Interviewer: The binder covers a surface of strands and loops, with both hydrophobic and charged side chains, on an IclR family transcriptional regulator from Alphaproteobacteria.

The target is: MRKQIPLLAATSRALAMLEAVIEDGGASSVSALARKHDVPVATAHRQVATLVSEGFLAPTGGGRHIAGPRLRAILARVDDKQLVTNVAAPLLHRLAARTGAVVQLGTFENDMVTYRIKTGEGANSLFTKVDMQLEAYCSGIGKVLLAHLPQAQRDAYLAGGPFVALTETTITDPADLAHELEQVAKAGYAEDRGEIDPAISCVAVPIRRPDGSVPAAISVSRLRGKGGMKTDAVLAALHTTAAEIEKSCFSS

The starting 65-residue helical minibinder is: MREEYIKKLRELFERGASREELKEAYKEMIDAGFDLKELRKVIADVGIKDPELIRFAFFELNKRR

The predicted pose of the binder on its target:
């Protein structure tokens, strides 16, 4: 039988201390964290000192620490939105074939939706393009992404109008938009009812991280008034595909 | 300067300029470097409510990216 590679216990413990400090949010001293996590206090101080020396932690006073500049630099290079996009692509191609509709994935950057994937029959006849940015308030993908922002960010978006009408059905009043986003969060999906283009409707659902945050949303778009799958069947297919993407991206 | 483009658009709209004239003014603003948020605010401030003109401005910007 092949032996497994032995783990470095000191490395594992230092990484666990790093995680403990970050989860604490800088509220507790090293000594308090050591007691909470059942680590000898002298050991915890050496672990934190090592992490500070390596740039992974930075002191803020009173024995408290936050993420250091080296850790922040590493995190700036990690982007799980691209991971989600890469994993999603084959699954969304399959969803498009199954639904006979245009399927898209979008992410939220700089108060806009960035379309990362567009696939399916008729895709060239829709206004969206890969790498195109679109207003978030008037798209199904955008409403899903806005509804799952941290409250402070969502409130800042809602204050940042004006919300210009693209069609007769575009939601433009900030209070009405806030209510719509509340309903989206409750329902777990959003609809675009001709709010960008009166000929187009869509249904969108979130892609969730394990912590509940939403790095991306996926949608099915169709010409309004055309026959095809019912909204509840489209929604079920979207939720199934979203679960597949989530499992592939975030399960151990 | 951005202000001169905004003034031109406002004057055209206030005197009832055609859709084609307003579309050309949008193209000039986009060529001058207005982004989508800037253009949205200008359209609202000027008072343009014609959805066709608004969609044109938005889609023309996205073509040039």

How should we read the results?

Designer: The structures and binding effects may look plausible, but all are computed rather than measured. Changes are always in the binder, and the partners they touch belong to the target.

Interviewer: What does R40H+K41R+R55E+R65K do in the opening round?

Designer: R40 forms a salt bridge with E135, K41 grazes P162, and R55 and R65 hydrogen-bond to the L166 backbone and Q133, respectively. The variant underperforms in silico and cannot be placed reliably. Losing arginine's reach and hydrogen bonds may be responsible.

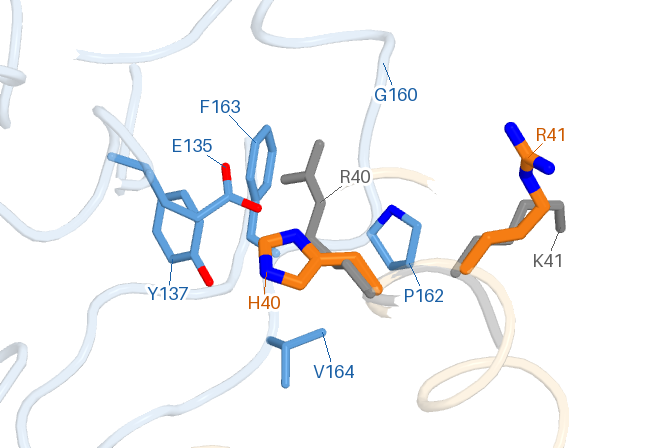
R40H and K41R, overlaid on the earlier pose near E135 and P162, with old side chains gray, new ones orange and target residues blue. Here and below, any dashes link polar atoms that lie close in one sampled model; the description keeps to bonds found in a majority of the models.

Interviewer: And L36V+I43V+F58A+F59S?

Designer: L36 rests on M112, I43 brushes V164, F58 meets L134, and F59 covers F127 and M132. The set is predicted to weaken binding. No dependable pose emerges, probably because smaller side chains bury less hydrophobic surface.

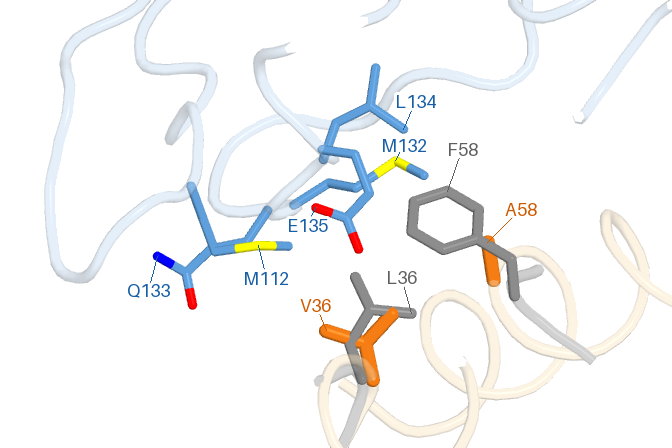
F58A and L36V, overlaid on the earlier pose near M112 and L134.

Interviewer: What about R40G+I43V+I54V+F59Y?

Designer: R40, I43 and F59 have the partners just described, while I54 lies against V164 and L166. This is inferior by the score, and its placement is uncertain. Removing the R40 salt bridge is one possible cause.

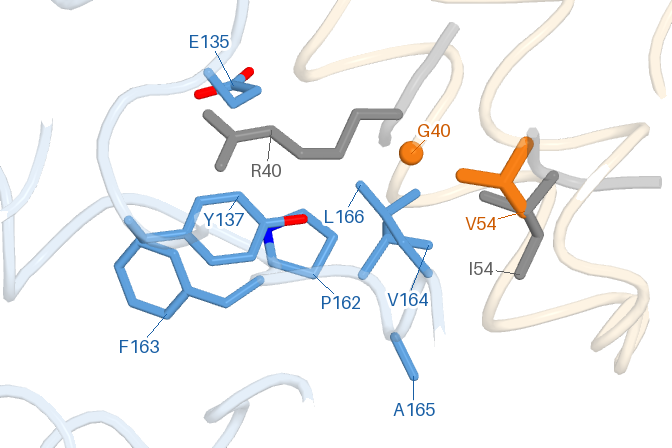
R40G and I54V near E135, V164 and L166.

Interviewer: How does R55V+K63D fare?

Designer: R55 holds L166, and K63 just reaches K129. The pair is predicted to be harmful, so the start remains the working design. Without a trustworthy pose, I can only suspect that valine fails to replace arginine's hydrogen bond.

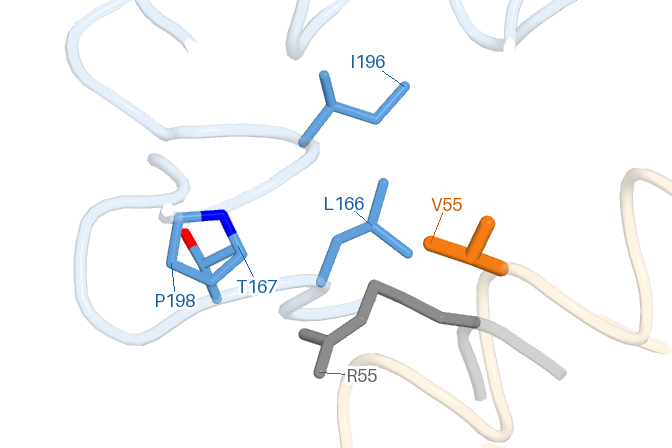
R55V near L166 and I196.

Interviewer: What happens with P51H?

Designer: P51, in helix 4, only skims L166. The variant is expected to be a much stronger binder and becomes the working design. Histidine lies along A165, L166, T167 and E168, and covering that loop probably explains the gain. Elsewhere, R40 adds a hydrogen bond to the G160 backbone, while I54 leaves V164.

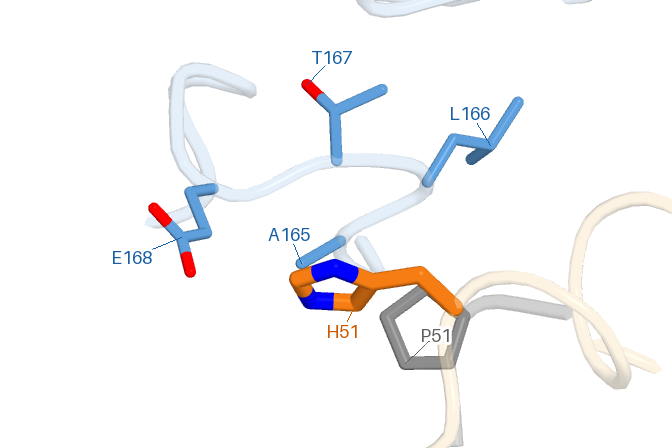
P51H beside target residues A165 to E168.

Interviewer: And K23E+N62H?

Designer: K23 has no lasting partner, while N62 touches M132 and hydrogen-bonds to the Q133 backbone. The pair underperforms in silico. H62 keeps both interactions and adds packing against Q133 and L134, so the contacts don't explain the loss.

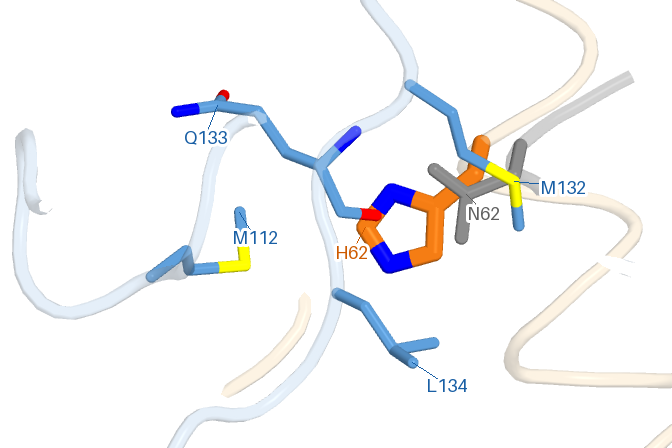
N62H near M132, Q133 and L134.

Interviewer: What comes of F13H+A44G+I54V+K63R?

Designer: A44 sits against P162 and I54 against L166, while F13 and K63 make no consistent contact here. The combination is predicted to be helpful and is carried forward. V54 retains L166, G44 lightly meets P162 and V164, and R63 brushes K129. Smaller residues at 44 and 54 may let the helices settle against the loop, but no change can be credited alone.

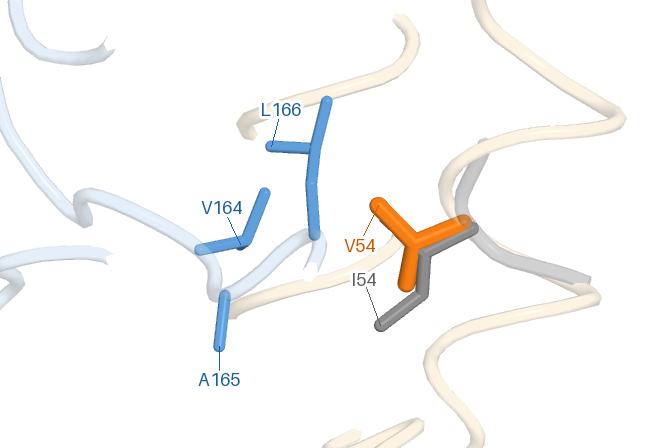
I54V near V164, A165 and L166.

Interviewer: What about R19K?

Designer: R19, in helix 2, has no stable contact with the target. The swap is predicted to be harmless but brings no gain, so it isn't kept. Lysine preserves the charge and likewise finds no partner.

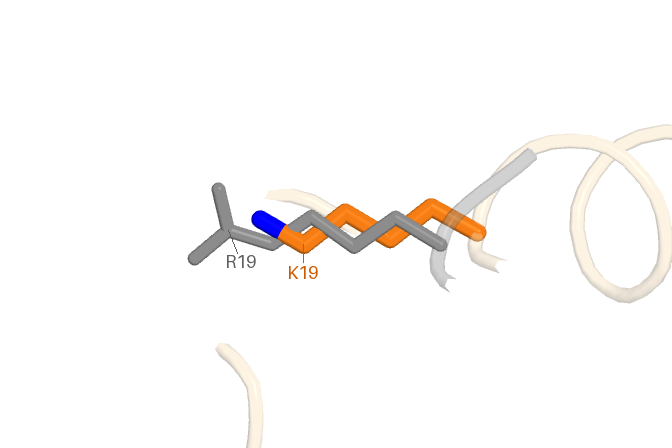
R19K, with no target residue close enough to draw.

Interviewer: How does H51F+F58Y compare?

Designer: H51 lines the A165 to E168 stretch, and F58 now rests on E135, V164 and L166. The result is inferior by the score. F51 covers the same stretch, Y58 hydrogen-bonds to E135 but leaves V164, and R40 loses Y137. Histidine's smaller ring may fit better, or the new hydroxyl may be costly to bury.

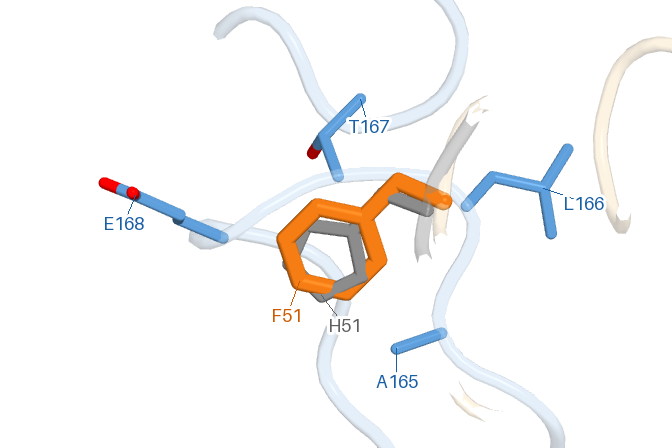
H51F beside target residues A165 to E168.

Interviewer: And V54L?

Designer: V54, in helix 4, contacts L166. This single change is predicted to weaken binding greatly, leaving no convincing bound arrangement. Valine and isoleucine both branch next to the backbone and are accommodated here, so leucine's shape is the likely problem.

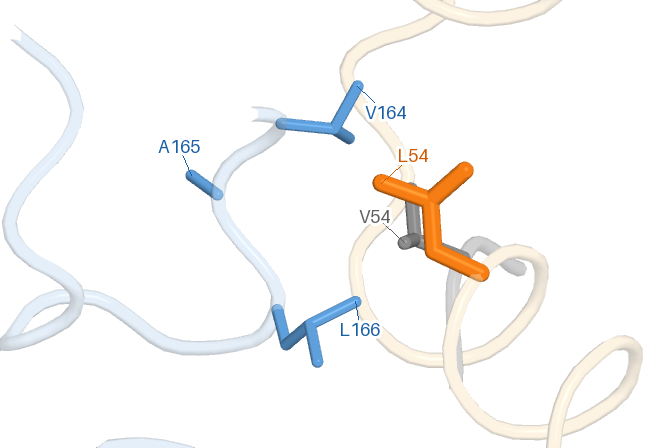
V54L near V164 and L166.

Interviewer: What does R40K+R63H do?

Designer: R40, in helix 3, pairs with E135, lies against Y137 and V164, and hydrogen-bonds to the G160 and P162 backbones. R63 grazes K129. The variant is expected to be a much weaker binder. K40 keeps the salt bridge and the P162 bond but misses G160 and Y137, and H63 has no regular partner. The K37 salt bridge to D111, I43's contact with V164 and N62's bond to Q133 also go. Lysine probably cannot bridge as many partners as arginine's broad guanidinium group, though it isn't tested alone.

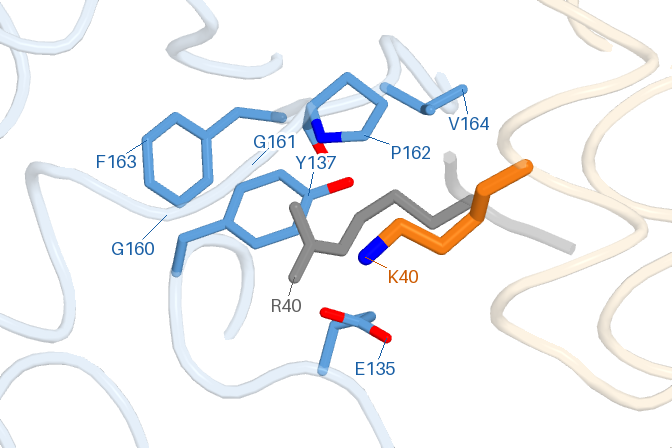
R40K near E135, Y137, G160 and P162.

Interviewer: What about I43Y+F58M?

Designer: Both original residues touch V164, and F58 also meets E135 and L166. The pair is far inferior by the score. Y43 retains V164, M58 sits on L134 and L166, and R65 picks up Q133. R40 loses its G160 bond and its packing against E135 and V164, suggesting that reshaping its neighbours unsettles it.

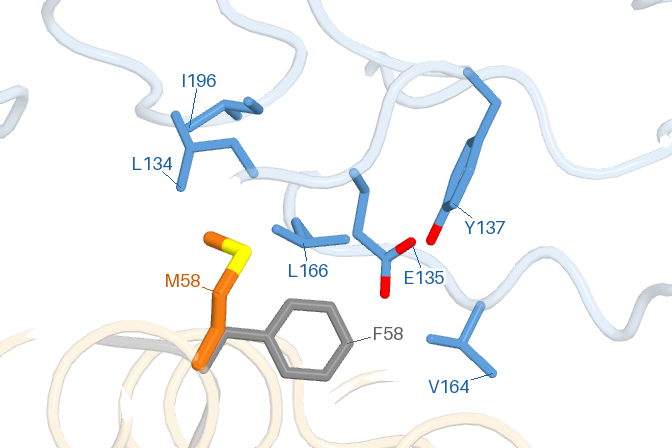
F58M near L134, E135 and L166.

Interviewer: And H51Y+V54I?

Designer: H51 spans A165 to E168, with V54 beside it on L166. This underperforms in silico. The replacements keep the same partners, so contacts offer no explanation, although added bulk could crowd the loop.

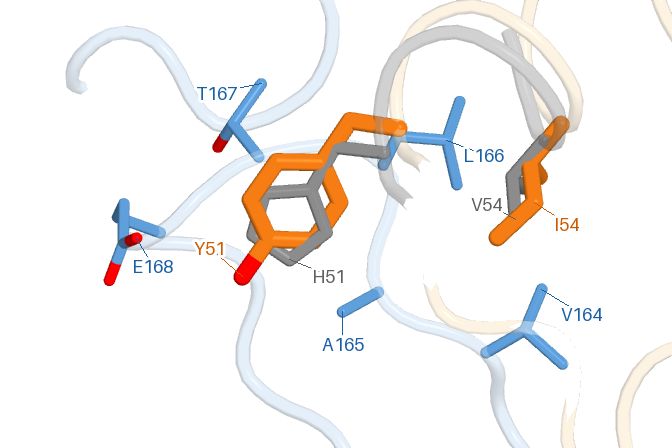
H51Y and V54I beside target residues V164 to E168.

Interviewer: How does R2K+D45S fare?

Designer: R2, in helix 1, lacks a steady partner, and D45, in helix 3, skims P162. The pair is predicted to strengthen binding and joins the working design. K2 and S45 show the same contact pattern, leaving the gain unexplained.

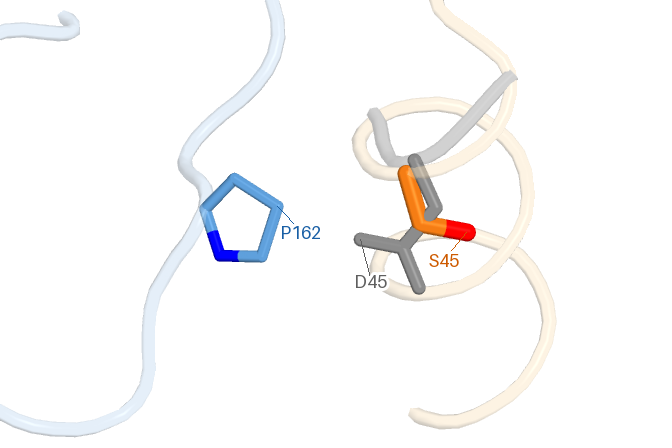
D45S near P162.

Interviewer: What happens with M1S+S18P?

Designer: Both positions lie in binder loops without persistent target contact. The changes are predicted to be harmful. Neither gains a partner, and R40 loses a contact with F163. Proline might strain its loop, but that is a guess.

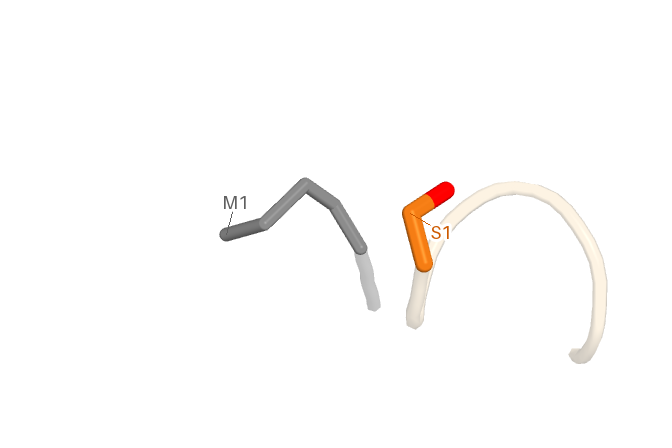
M1S, with no target residue close enough to draw.

Interviewer: And L36Y+I43Y+G44A+N62E?

Designer: L36 touches M112, L134 and E135, I43 meets V164, G44 brushes P162 and V164, and N62 engages M132 and Q133. The set underperforms badly in silico. Y36 keeps only M112, R40 loses Y137 and G160, and F58 trades E135 for L134. A44 presses on P162, and E62 retains its partners. Extra bulk along helix 3 may disturb how it sits.

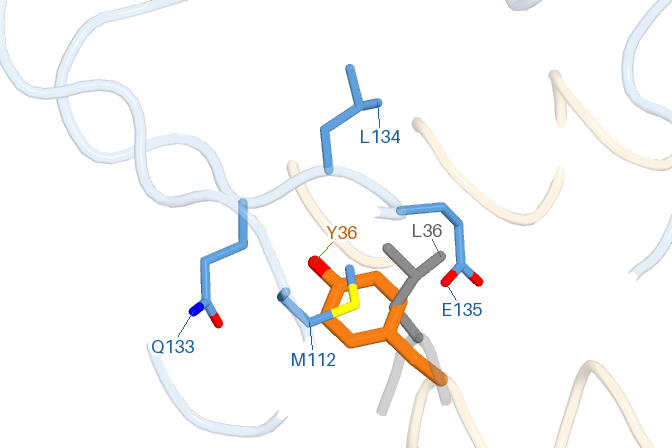
L36Y near M112, L134 and E135.

Interviewer: What about G44L+H51W+F59I+N62W?

Designer: G44 and H51 face the target's P162 to E168 stretch, F59 covers F127, M132 and I196, and N62 bonds to Q133. This is predicted to weaken binding sharply. L44, W51 and W62 reach more surface, and R55 gains a salt bridge to D197. However, I59 only grazes F127, the Q133 bond disappears, and R40 loses its P162 bond and some packing. The added contacts apparently cannot repay those losses.

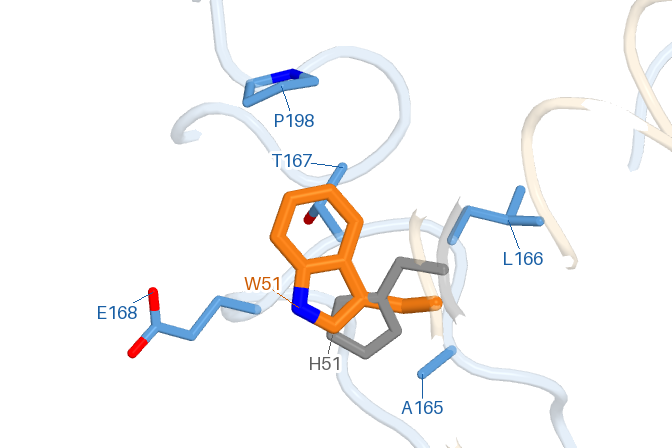
H51W near L166, E168 and P198.

Interviewer: Which design is best overall?

Designer: The one carrying R2K+F13H+A44G+D45S+P51H+I54V+K63R. It is expected to be a far stronger binder than the start, and its interface is modelled with confidence.

Its sequence is: MKEEYIKKLRELHERGASREELKEAYKEMIDAGFDLKELRKVIGSVGIKDHELVRFAFFELNRRR

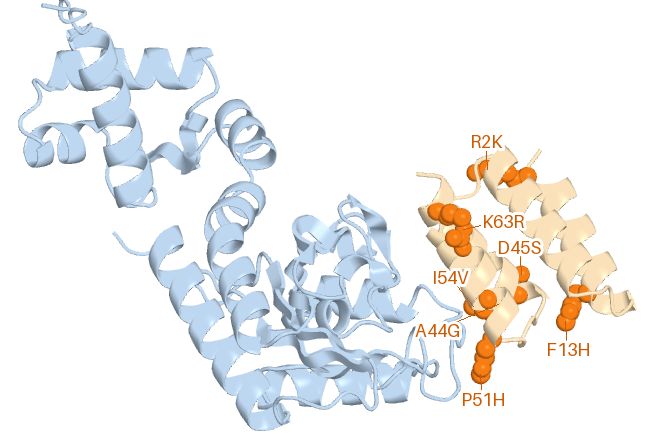
The final complex, with the target pale blue, the binder pale orange and side chains that differ from the start as orange spheres.

Interviewer: So what does this target want from a binder?

Designer: On helix 3, the predictions favor arginine at 40, linking the target's E135 to the G160 and P162 backbones. Around it, L36 and I43 supply moderately sized hydrophobic groups, K37 pairs with D111, and position 44 stays small.

On helix 4, they favor histidine at 51 along the A165 to E168 loop and compact valine at 54. Phenylalanines at 58 and 59 cover hydrophobic patches, while R55 and N62 hydrogen-bond to the target backbone.

The clearest evidence is for histidine over proline at 51 and against leucine at 54, since the other preferences come from grouped changes or contacts alone. With that caution, the predictions argue against replacing R40 or the two phenylalanines, crowding helix 3, or adding larger rings simply to touch more surface.